The target was a DUF7264 domain-containing protein from Nocardia, or possibly one domain of it. Its binding site combined a proline-rich N-terminal stretch, an acidic loop and a largely hydrophobic strand surface. The binder was an antibody Fv.

Target sequence: MTTTPLFDPPPVHTLPVSWHGDLIVDFQNVDPDSVDPENPDPLNYDAGVTAYLDIKTSPTPQRFTATIVDSIASIRVESTVADAFAKKTKWAFILSYPGTPSTEIVVANGEIARYDGDT

Starting design: VH: EVQLLESGGGLVQPGGSLRLSCAASGFTYPGLQMSWVRQAPGKGLEWVSSINLYFGPTYYADSVKGRFTISRDNSKNTLYLQMNSLRAEDTAVYYCARPYRKKGDPESYTIVWGQGTTVTVSS VL: QAVLTQPASLSASPGASASLTCTLRSGINVGNYYIYWYQQKPGSPPQYLLRYHSDSNKQQGSGVPSRFSGSKDASANAGILLISGLQSEDEADYYCMINHIMRKVFGGGTKLTVL

Residues are numbered sequentially along each chain rather than by an antibody scheme, and binder residues are marked VH or VL. All structures and binding changes described here were computed predictions, not experimental observations.

## Design 1: VH position 55

Carrying VH Phe55→Ser, the binder was predicted to bind less well than the starting design, which remained the current lead. In CDR-H2, the phenylalanine had rested against target His13 and Ala108, whereas serine made no lasting contact. Losing that ring probably explained the decline, although other contacts changed too: VH Arg101 gained a salt bridge to target Asp36, and VL Asn32 lost its hydrogen bond to target Asp46.

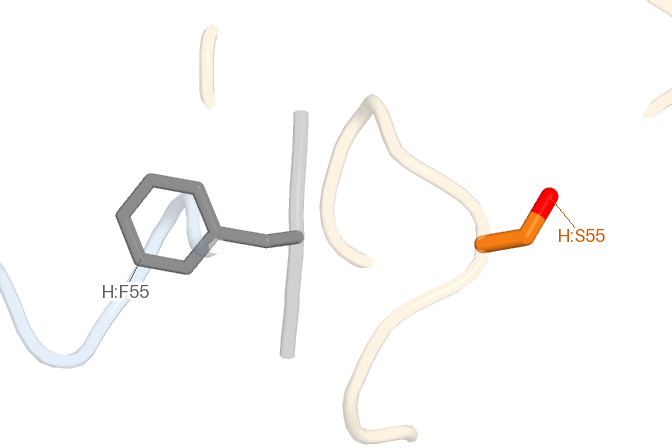
VH Phe55→Ser, with the old binder laid onto the new pose, the old side chain gray and the new one orange; target residues, blue in close-ups, were too distant to draw. Dashes in these pictures mark polar contacts in a single prediction; a bond that most other predictions lack is treated as absent in the text.

## Design 2: VL positions 36 and 51

With VL Tyr36→Trp/VL Arg51→Ser, predicted binding came out far weaker than for the current lead, and the pair was dropped. The CDR-L1 tyrosine had hydrogen-bonded to target Asp31 and lain against Asp31 and Asp33, while the framework arginine had formed a salt bridge with target Asp41. The mutant could not be placed reliably on the target, so its contacts were unknown. Replacing the tyrosine with a bulkier ring, removing a positive charge beside the acidic loop, or both could have been responsible.

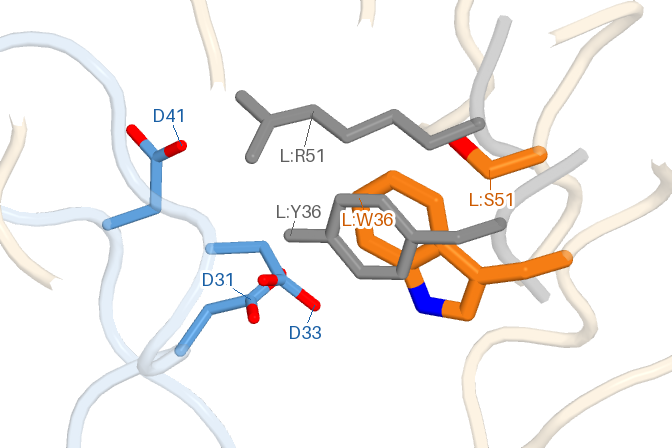
VL Tyr36→Trp/VL Arg51→Ser, with target Asp31, Asp33 and Asp41.

## Design 3: VH position 53 and VL position 36

With VH Leu53→Phe/VL Tyr36→Lys, the Fv was predicted to bind much like the current lead, and neither mutation was kept. Lysine replaced the tyrosine's hydrogen bond and packing with salt bridges to target Asp31 and Asp33. In CDR-H2, leucine had only grazed target Phe7 and Pro10, while phenylalanine met target Pro37. The pose shifted, and VL Asn99 lost its hydrogen bonds to those same aspartates, so gains and losses may have cancelled.

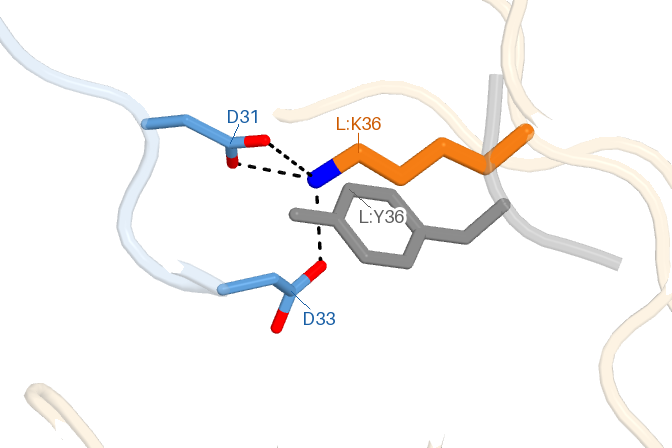
VL Tyr36→Lys, with target Asp31 and Asp33.

## Design 4: VH position 59 and VL position 32

VH Tyr59→Met/VL Asn32→Arg was a probable wash in predicted binding, leaving the current lead in place. In CDR-L1, the asparagine's hydrogen bond to target Asp46 gave way to one from arginine to the backbone of target Tyr45. The CDR-H2 tyrosine had skimmed target Ile105, Val106 and Val107, and methionine skimmed only Ile105. The binder also shifted, bringing VH Gly56 into a backbone hydrogen bond with target Val107 while rearranging its packing on the acidic loop, apparently an even exchange.

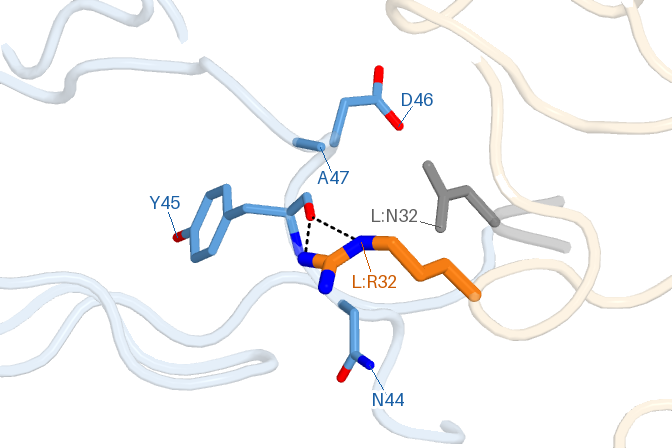
VL Asn32→Arg, with target Asn44, Tyr45, Asp46 and Ala47.

## Design 5: VH position 57

With VH Pro57→Leu, the binder ranked above the current lead in predicted binding and replaced it. This CDR-H2 proline had sat against target Val106 and Val107; leucine kept those contacts and reached target Ala108. Nearby, VH Tyr54 gained packing and a backbone hydrogen bond with target His13. The longer aliphatic side chain plausibly covered the hydrophobic strand better, and removing proline's backbone constraint may have helped the loop settle.

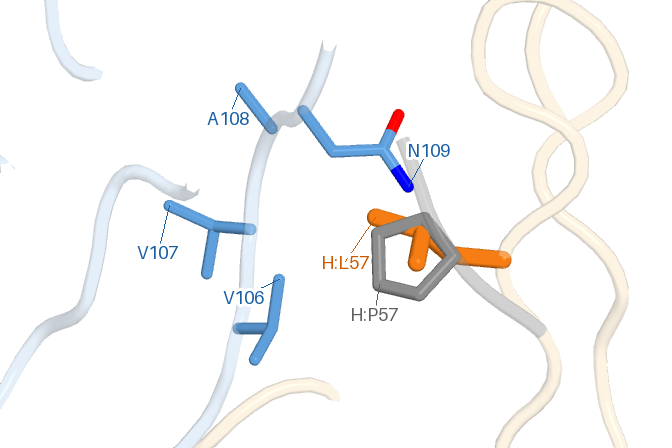
VH Pro57→Leu, with target Val106, Val107, Ala108 and Asn109.

## Design 6: VH positions 30 and 101

VH Pro30→Ala/VH Arg101→Gly, set against the current lead that now carried VH Leu57, was computed to be equivalent and was not retained. In CDR-H1, proline's packing against target Leu6 dwindled to alanine's faint contact with Leu6 and Phe7. In CDR-H3, arginine had leaned on target Val35, which glycine hardly reached. Neither original side chain therefore seemed essential.

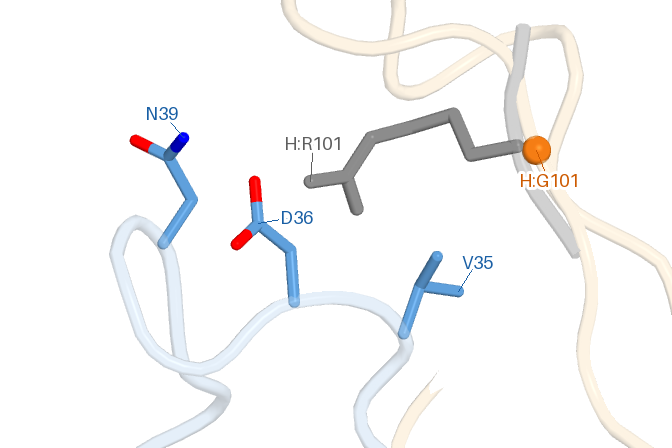
VH Arg101→Gly, with target Val35, Asp36 and Asn39.

## Design 7: VH positions 29 and 101

Carrying VH Tyr29→Leu/VH Arg101→Leu, the binder was essentially unchanged in predicted binding, so the current lead stood. Both leucines preserved their predecessors' contact with target Val35, and the one in CDR-H1 added target Asp36. Meanwhile, VH Leu32 lost its packing against both residues. Contact with this part of the loop appeared merely to have been redistributed.

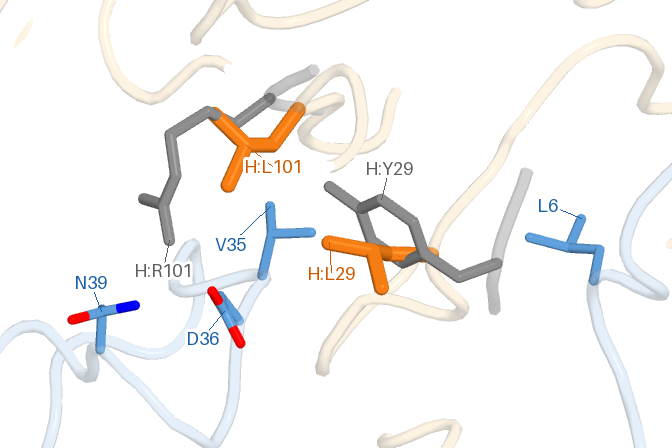
VH Tyr29→Leu/VH Arg101→Leu, with target Leu6, Val35, Asp36 and Asn39.

## Design 8: VH position 100

With VH Tyr100→Trp, modelled binding came out about equal to that of the current lead, and the mutation was set aside. Either ring at this CDR-H3 position only brushed target Val35, so the extra aromatic surface presumably had little to engage.

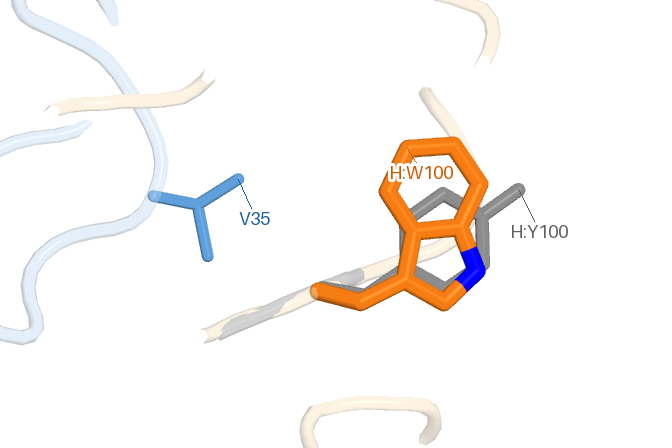
VH Tyr100→Trp, with target Val35.

## Design 9: VH position 54 and VL position 57

With VH Tyr54→Asp/VL Asn57→Arg, the Fv was predicted to bind more tightly than the current lead, and both mutations were carried forward alongside VH Leu57. In CDR-H2, aspartate gave up the tyrosine's packing against target His13 and Pro37, but kept the backbone hydrogen bond to His13 and added one through its side chain. Its neighbour VH Phe55 gained contact with target Asn109.

In CDR-L2, asparagine had made no stable contact, whereas arginine lay against target Pro42 and hydrogen-bonded to its backbone. A carboxylate is a good partner for histidine, and a long cationic side chain suits an acidic loop. Either could have helped, but neither mutation was tested alone.

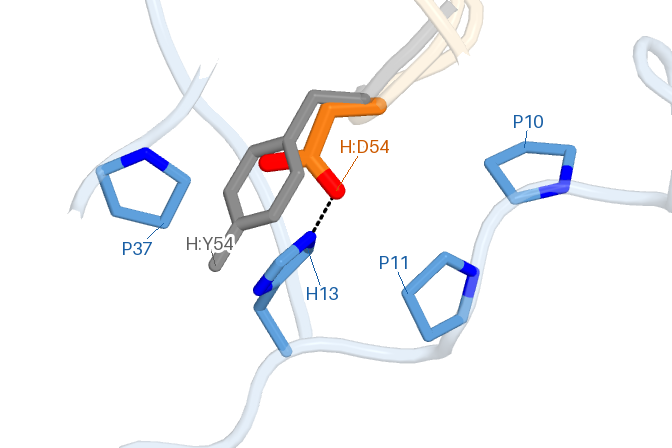
VH Tyr54→Asp, with target Pro10, Pro11, His13 and Pro37.

## Design 10: VH position 101

VH Arg101→Tyr made no appreciable difference to predicted binding relative to the current lead and was not adopted. Tyrosine still touched target Val35, and it replaced the arginine's salt bridge to target Asp36 with a hydrogen bond and packing. Elsewhere, VL Arg57 gained a salt bridge to target Asp41, while some VH packing against target Ser34 and Val35 disappeared. Together with the glycine and leucine variants, this suggested a permissive position.

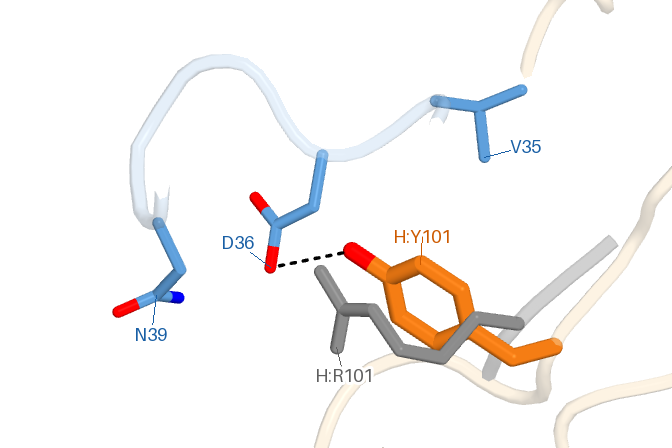
VH Arg101→Tyr, with target Val35, Asp36 and Asn39.

## Design 11: VH position 32

With VH Leu32→Phe, the binder ranked alongside the current lead in predicted binding, and leucine stayed. In CDR-H1, leucine had contacted target Ser34, while the larger ring also reached target Val30, Pro37 and Pro40. The contacts did not explain why this broader footprint brought no benefit.

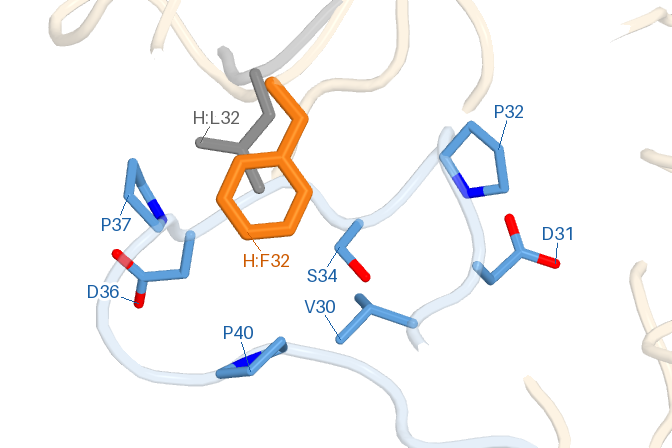
VH Leu32→Phe, with target residues including Val30, Ser34, Pro37 and Pro40.

## Design 12: VH positions 31 and 56

VH Gly31→Pro/VH Gly56→Asp, compared with the current lead, was predicted to be equivalent, and both glycines were retained. The CDR-H1 position traded a glancing contact with target Val35 for one with target Leu6. The CDR-H2 position remained at the fringe of target Pro10. Both were probably too peripheral for the added rigidity or charge to matter.

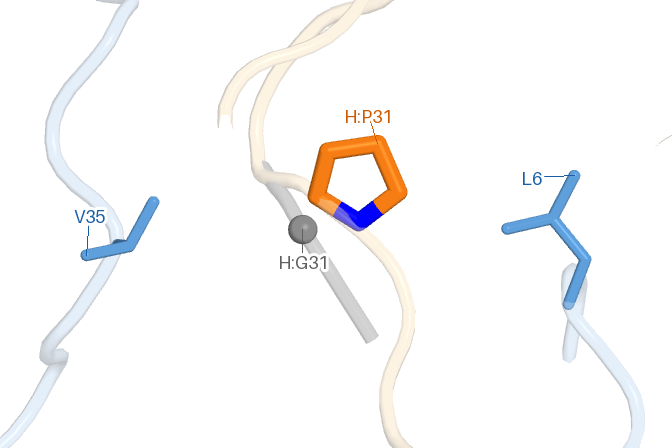
VH Gly31→Pro, with target Leu6 and Val35.

## Design 13: VH position 27

Carrying VH Phe27→Leu, the binder was about level with the current lead in computed binding and did not displace it. The CDR-H1 leucine settled against target Leu6, which phenylalanine had scarcely met. Among other changes, VL Arg57 gained a salt bridge to target Asp41 and VH Leu32 lost contact with target Ser34. As with VH Pro30→Ala, the closeness of CDR-H1 to target Leu6 seemed to matter little.

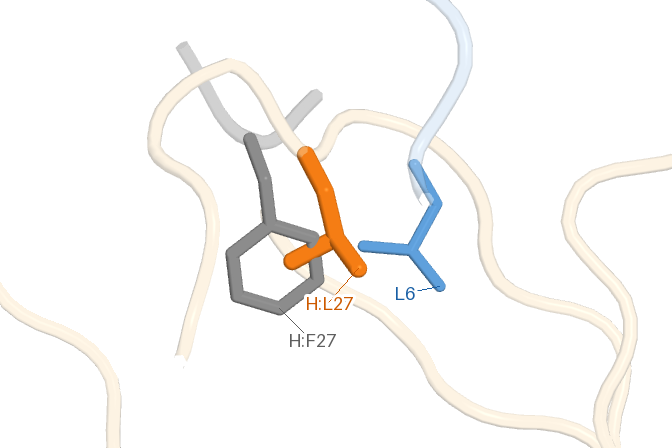
VH Phe27→Leu, with target Leu6.

## Design 14: VL position 53

With VL His53→Phe, predicted binding came out about the same as for the current lead, so histidine was kept. This CDR-L2 position went from lightly touching target Leu43 to packing against it. Phenylalanine suits a leucine partner, but the added contact was perhaps too small to count.

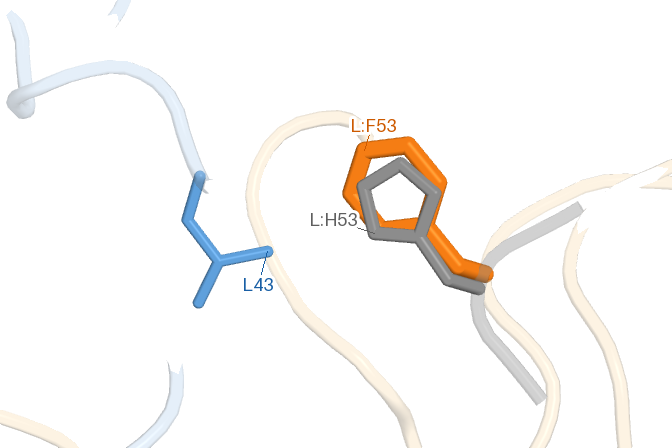
VL His53→Phe, with target Leu43.

## The final lead

Design 9 was the best overall. It carried VH Tyr54→Asp/VH Pro57→Leu/VL Asn57→Arg and was predicted to bind far better than the starting design, with a confidently modelled interface.

Final sequence: VH: EVQLLESGGGLVQPGGSLRLSCAASGFTYPGLQMSWVRQAPGKGLEWVSSINLDFGLTYYADSVKGRFTISRDNSKNTLYLQMNSLRAEDTAVYYCARPYRKKGDPESYTIVWGQGTTVTVSS VL: QAVLTQPASLSASPGASASLTCTLRSGINVGNYYIYWYQQKPGSPPQYLLRYHSDSRKQQGSGVPSRFSGSKDASANAGILLISGLQSEDEADYYCMINHIMRKVFGGGTKLTVL

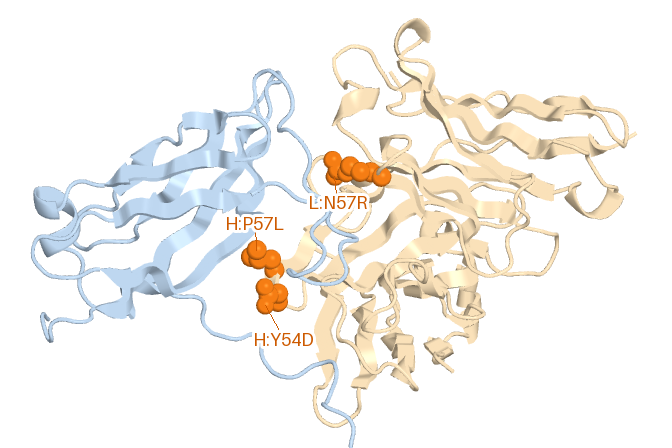
The whole final complex, with the target pale blue, the binder pale orange and the side chains that differ from the start as orange spheres.

## What the predictions favored

On the target's strand surface, the predictions favored substantial hydrophobic side chains: VH Leu57 across target Val106 to Ala108, and VH Phe55 against target His13 and Ala108. VL Ile101 and VL Met102 extended that cover, while framework residues VH Asn74 and VH Asn77 hydrogen-bonded to the target's N-terminal backbone, though these positions were never varied.

The acidic loop was met by hydrogen-bond donors and positive charges: VL Tyr36, VL Asn99 and VL Lys104 around target Asp31 and Asp33, and VL Arg51 at target Asp41. An acceptor at VH position 54 for target His13 and an arginine at VL position 57 reaching target Pro42 were favored as a pair.

The predictions argued against shrinking VH Phe55 to serine and against combining VL Tyr36→Trp with VL Arg51→Ser, although lysine at VL position 36 was tolerated in another pairing. The substitutions tried in CDR-H1 and at VH positions 100 and 101 left predicted binding about the same, even when they added contacts.